A tyrosine, its broad ring set on a strand near a leucine and a valine, is the most distinctive residue of this site on the DUF4410 domain-containing protein from Nitratireductor sp. Plausible as they may be, all structures and binding effects here are computed predictions, not measurements.

Target, possibly a single domain of the protein: MFRCFMVSSLLLTAAPAAAAQIDWPQQIAGLDGVTVGCSNANKEKYAAKLCSDMTGHVMAELQKANIAADDLGAWYSHDEEEPAKPGTMATPLKVTIFVRGTNSGGTHAINLRSRLSVDYEKAVEAGSEGPVRKGELVLWEGSTTGSGPRDALARAIAGAATEKLDAELKQVIEAWPAAN

Starting 72-residue minibinder: MDRILAEPTFEIDGRRYLLIAYEDDDGDALYVLYLIDPSGGRRRLPHARLDDPDLPEDELEAIAERVEAAVR

The binder pairs its fifth strand with the target strand carrying E136 to V138, while its helix lies against target Y120 and L137. Each round mutates the binder and compares the result with the reference, the best design so far.

Is the D28R/H47Y variant expected to keep, gain or lose binding? Binder D28, on the fourth strand, has no steady target contact. H47, on the pairing strand, rests on target V138 and hydrogen-bonds to its backbone.

Prediction: It is likely to lose much of its binding. Y47 keeps those contacts and adds a hydrogen bond to target E141, while R28 finds no partner. Binder D25 loses its salt bridge to target R100, and binder L45 leaves target W140 and E141. Which mutation is responsible is unclear.

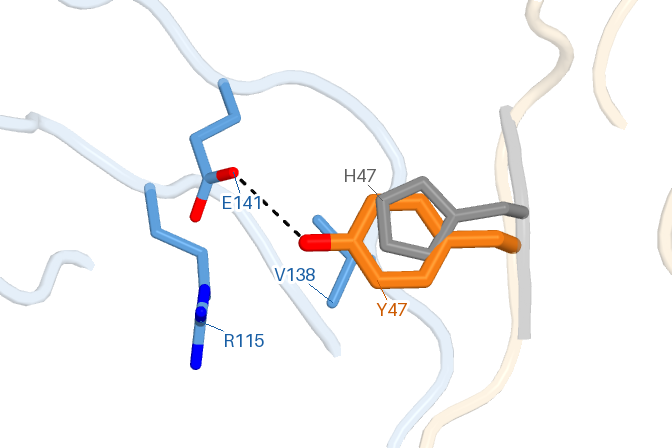
H47Y near target R115, V138 and E141, with the old side chain gray, the new one orange and target residues blue. Each close-up shows one of several predicted models, with close polar atoms joined by dashes; the text counts only contacts that most of the models share.

What does L50V/I63L do to binding? Binder L50, on the pairing strand, grazes target K134 and G135, and I63, in the helix, sits against target Y120.

Prediction: It weakens binding greatly. The variant cannot be placed reliably on the target. Both mutations preserve hydrophobic character, so side-chain length or branching may matter here.

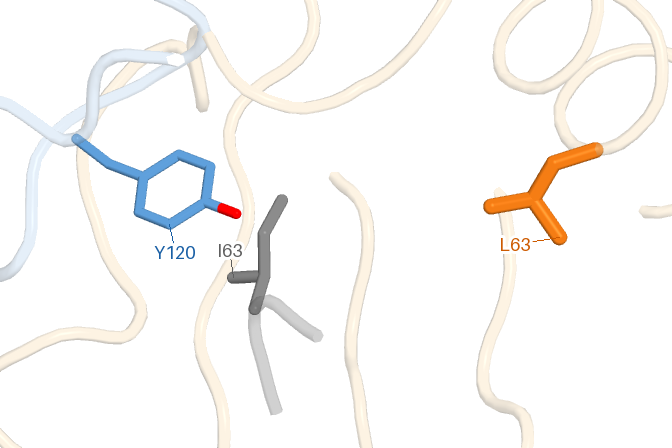
I63L beside target Y120, overlaid on the reference pose.

How does P46L/H47Y/D51P affect the thermodynamic favourability of binding? Binder P46 contacts target I22, and H47 pairs with V138. Loop residue D51 forms a salt bridge with target R133 and lies against K134, bonding to its backbone.

Prediction: It goes down sharply. No dependable binding arrangement emerges. Removing one proline and adding another could reshape the backbone around the pairing strand, though neither is tested alone.

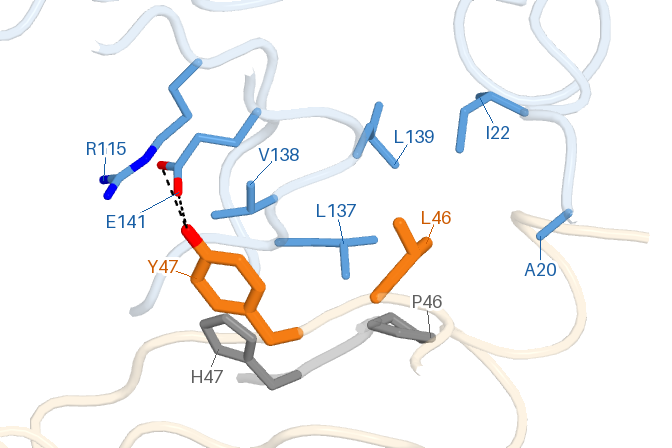
H47Y and P46L near target I22, V138, L139 and E141.

Does the R43K/R49I/A70I variant lose affinity? Binder R43 brushes target A20. R49 bonds to the backbone of target E136 and lies against V138 and the like-charged R115. A70, late in the helix, touches target Q27 and bonds to the backbone of D23.

Prediction: Yes, much affinity is lost. The complex is too uncertain to read. Relieving the like-charge pairing is apparently not enough, and isoleucine may be too bulky at position 70.

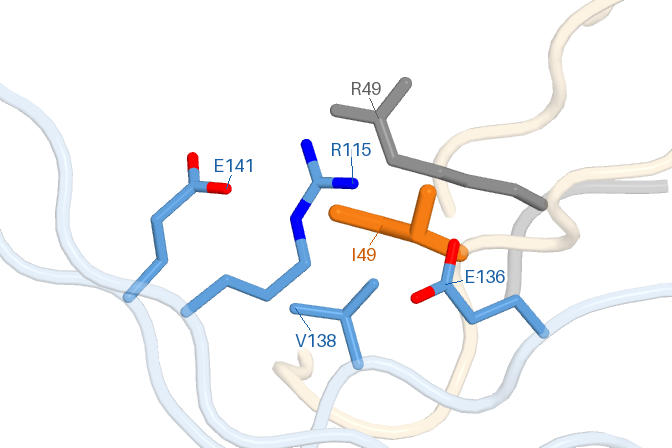
R49I near target R115, E136 and V138, overlaid on the reference pose.

What would you expect from D37R/R66T? Binder D37, on the fourth strand, makes no lasting target contact, while helix residue R66 leans on target L137.

Prediction: Expect far weaker binding, with no trustworthy placement. Arginine's long hydrocarbon stem can cover a leucine, whereas threonine is short and favors helices less. The charge reversal at 37 could also contribute.

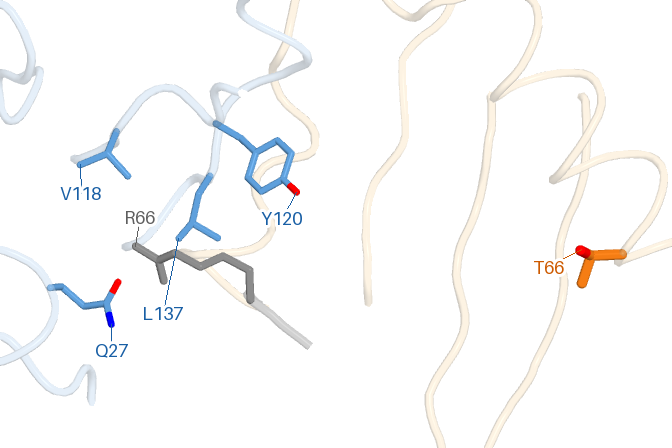
R66T near target Y120 and L137, overlaid on the reference pose.

Should R43Q/A48I/A70R keep, gain or lose binding? Binder R43 only skims target A20, and A48, on the pairing strand, skims E136 and L137. A70 meets target D23 and Q27.

Prediction: A large loss is likely. The binder's position is unresolved. Either enlarged alanine position might crowd the target, and this is another setback involving a big side chain at 70.

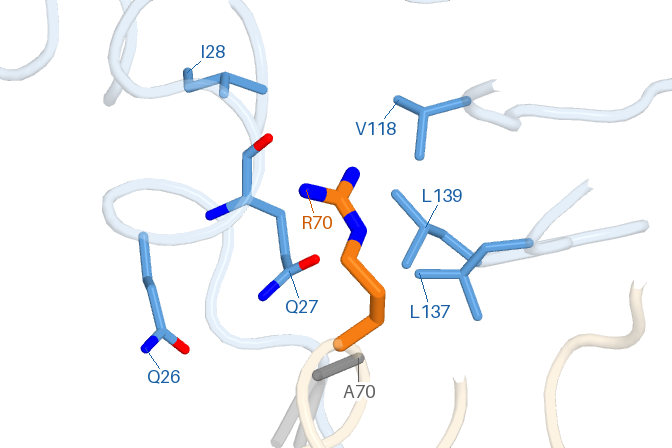
A70R near target Q27, L137 and L139, overlaid on the reference pose.

What happens to binding with P46W/R49V? Binder P46 sits against target I22, and R49 lies on R115 and V138 while pairing with E136.

Prediction: It weakens markedly, and no clear docking geometry remains. Tryptophan may overfill the proline's space, while valine cannot offer a charge to the nearby target E136.

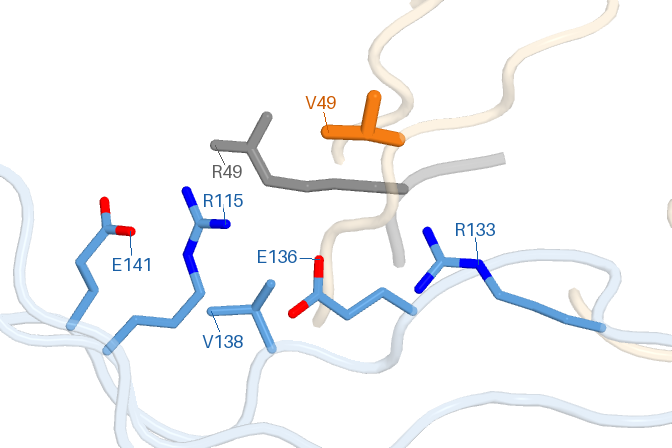
R49V near target R115, E136 and V138, overlaid on the reference pose.

How does the favourability of binding respond to R49F/D51N? Binder R49 contacts target R115, E136 and V138, and D51 contacts R133 and K134.

Prediction: It falls steeply, leaving no credible model of the complex. Asparagine gives up the salt bridge to target R133. Every hydrophobic replacement of R49 has now fared badly, suggesting a preference for arginine, although each comes with other mutations.

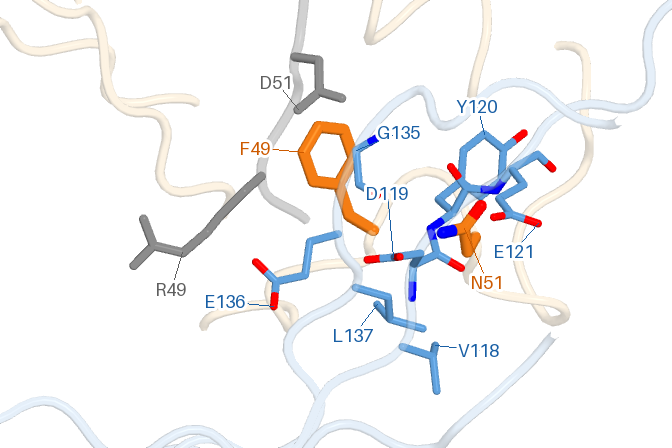
R49F and D51N near target Y120, G135, E136 and L137, overlaid on the reference pose.

Does R66Q/A70K cost affinity? In the binder's helix, R66 covers target L137, and A70 lies against Q27 while bonding to the D23 backbone.

Prediction: Yes, a great deal. The variant finds no convincing seat. Isoleucine, arginine and lysine at 70 all accompany large losses, which hints at limited room, but shortening R66 may hurt too.

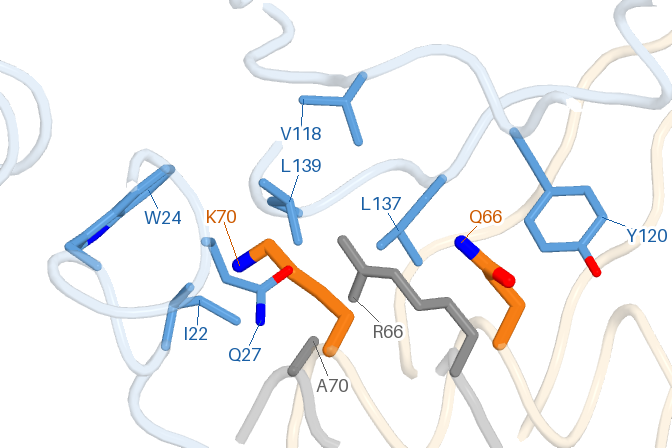
A70K and R66Q near target Q27, Y120 and L137, overlaid on the reference pose.

What would you expect if H47I/A48K were tested against the target? Binder H47 pairs with target V138, and A48 lightly touches E136 and L137.

Prediction: Expect much weaker binding. How the chains meet is uncertain. Lysine may put a charge against hydrophobic target L137, and isoleucine lacks the ring and polar atoms of histidine.

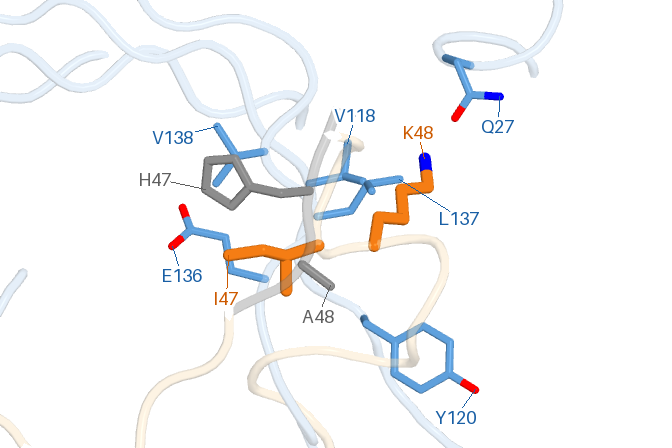
H47I and A48K near target Y120, L137 and V138, overlaid on the reference pose.

Is H47Y/A48V expected to keep, gain or lose binding? Again, binder H47 rests on target V138, while A48 scarcely reaches E136 and L137.

Prediction: It is likely to gain binding, and becomes the reference. V48 nestles against target Y120 and L137, and Y47 retains V138 while hydrogen-bonding to E141. Binder P46 now contacts target L139, L50 contacts Y120, and R49 forms a salt bridge with E136.

The D25 and L45 contacts vanish as in round 1, so their loss alone does not explain that setback. Since H47Y occurs in both rounds, V48 plausibly makes the difference by filling a small hydrophobic gap, though it is never tested alone.

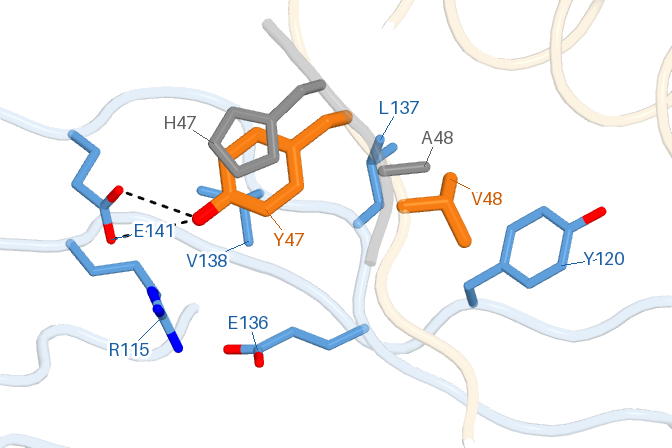
H47Y and A48V near target Y120, L137, V138 and E141.

What does R43Q/D51P do to binding? In the new reference, binder R43 lies against target A20, and D51 no longer holds a steady contact.

Prediction: It strengthens binding, and both mutations are carried forward. Q43 hydrogen-bonds to the backbone of target A18, P51 grazes K134, and binder R49 leaves target V138. Glutamine's amide suits an exposed backbone, and proline may stiffen a loop whose salt bridge is already gone. Both appeared in earlier losing variants, so context seems to matter.

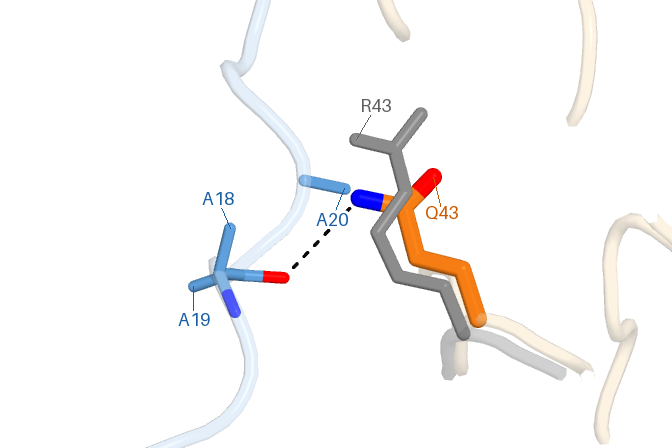
R43Q beside target A18, A19 and A20.

How is the favourability of binding affected by E59F/V67A? Binder helix residue E59 now lies against target R133 in a salt bridge, and V67 just reaches L137.

Prediction: It drops substantially. F59 contacts target K122 and R133 but cannot pair charges, and A67 has no steady contact. Binder Y34 and R44 gain contacts along target A17 to A19, yet binder V48 loses target L137 and D52 stops resting on R133. The newcomers seem poor compensation for the salt bridge and central packing.

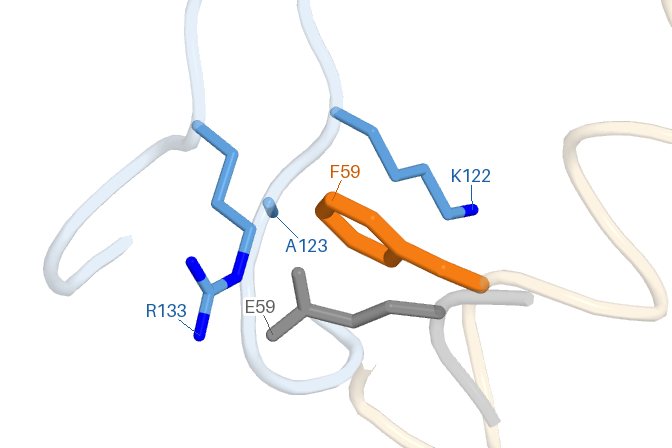
E59F near target K122 and R133, with the old binder overlaid on the new pose.

Does the L45D/A69L/R72Y variant lose affinity? Binder L45, on the pairing strand, brushes target A20, and helix residue A69 brushes Q26 and Q27. Terminal R72 hydrogen-bonds to target Q21 and lies on D23.

Prediction: Yes, the loss is large. L69 meets target Q26, and Y72 keeps the Q21 backbone bond while spreading over Q21 to D23. However, D45 has no stable partner, the binder shifts, and its Y47 loses a hydrogen bond that the reference makes to target R115. Added bulk at the edge may displace the centre.

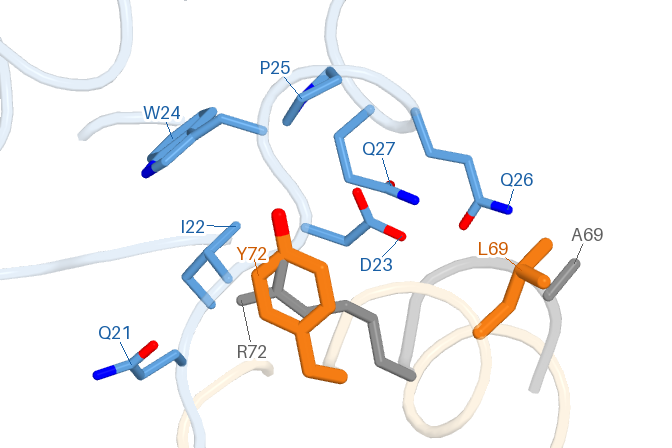
R72Y and A69L near target Q21, I22, D23 and Q26.

What would you expect from D28R/A29G/D52E? Binder D28 and A29, on the fourth strand, have no steady target contacts. Loop residue D52 rests on target R133 in a salt bridge.

Prediction: Expect stronger binding, probably, and all three mutations enter the reference. E52 keeps both interactions, R28 grazes target D79, and G29 stays out of contact. Binder V71 gains target Q21, E59 stops packing against R133, and binder D26 approaches the like-charged target D79. Glutamate's reach or a better charge balance near D79 may help, but D28R also featured in round 1, and the contacts do not settle the cause.

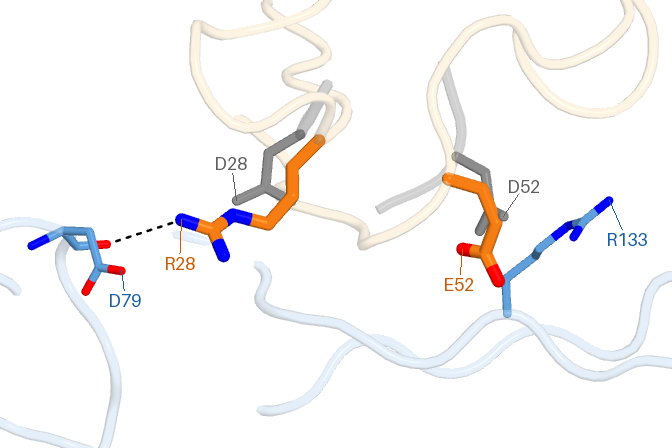
D52E and D28R near target R133 and D79.

Should V48E/L55A keep, gain or lose binding? Binder V48 sits against target Y120 and L137, and loop residue L55 against R133.

Prediction: A heavy loss is likely, with no reliable arrangement of the complex. Glutamate would put a charge in a hydrophobic spot, and alanine probably covers less of the arginine's stem.

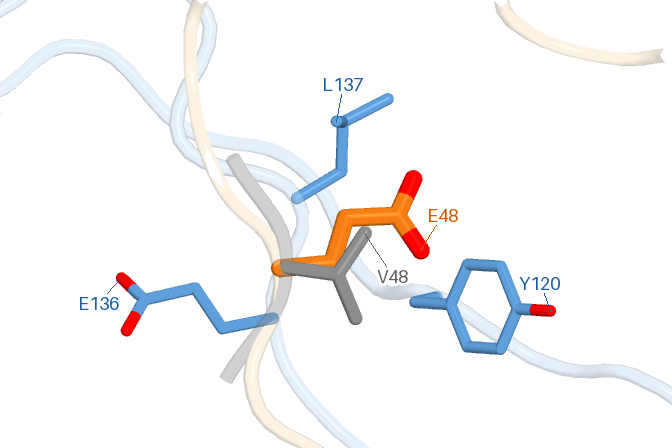
V48E near target Y120, E136 and L137, overlaid on the reference pose.

The best design overall comes from round 15 and carries D28R/A29G/R43Q/H47Y/A48V/D51P/D52E. It is predicted to bind far better than the start, with a confidently modelled interface.

Final binder: MDRILAEPTFEIDGRRYLLIAYEDDDGRGLYVLYLIDPSGGRQRLPYVRLPEPDLPEDELEAIAERVEAAVR

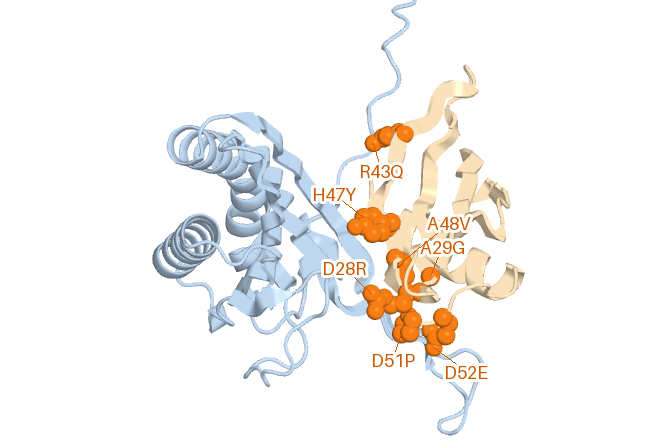
The final complex, with the target pale blue, the binder pale orange and side chains that differ from the start as orange spheres.

What does this target want from a binder? The predictions favor a strand paired with target E136 and V138, with hydrophobic cover over Y120 and L137. Binder V48, L50, I63 and the stem of R66 supply that cover, while P46 fits against target I22 and L139.

Around this centre, they favor matched polar groups: binder Y47 hydrogen-bonding to target R115 and E141, R49 pairing with E80 and E136, and Q43 reaching the backbone near A20. Target R133 suits acidic side chains at binder 52 and 59, with L55 alongside. A small A70 and terminal R72 hold the target's Q21 to Q27 stretch.

The predictions discourage charge at binder 48, hydrophobic replacements at 49, loss of the acid at 59, shorter side chains at 66, and bulk at 46, 69 or 70. Because mutations always come in combination, each of these preferences remains an inference.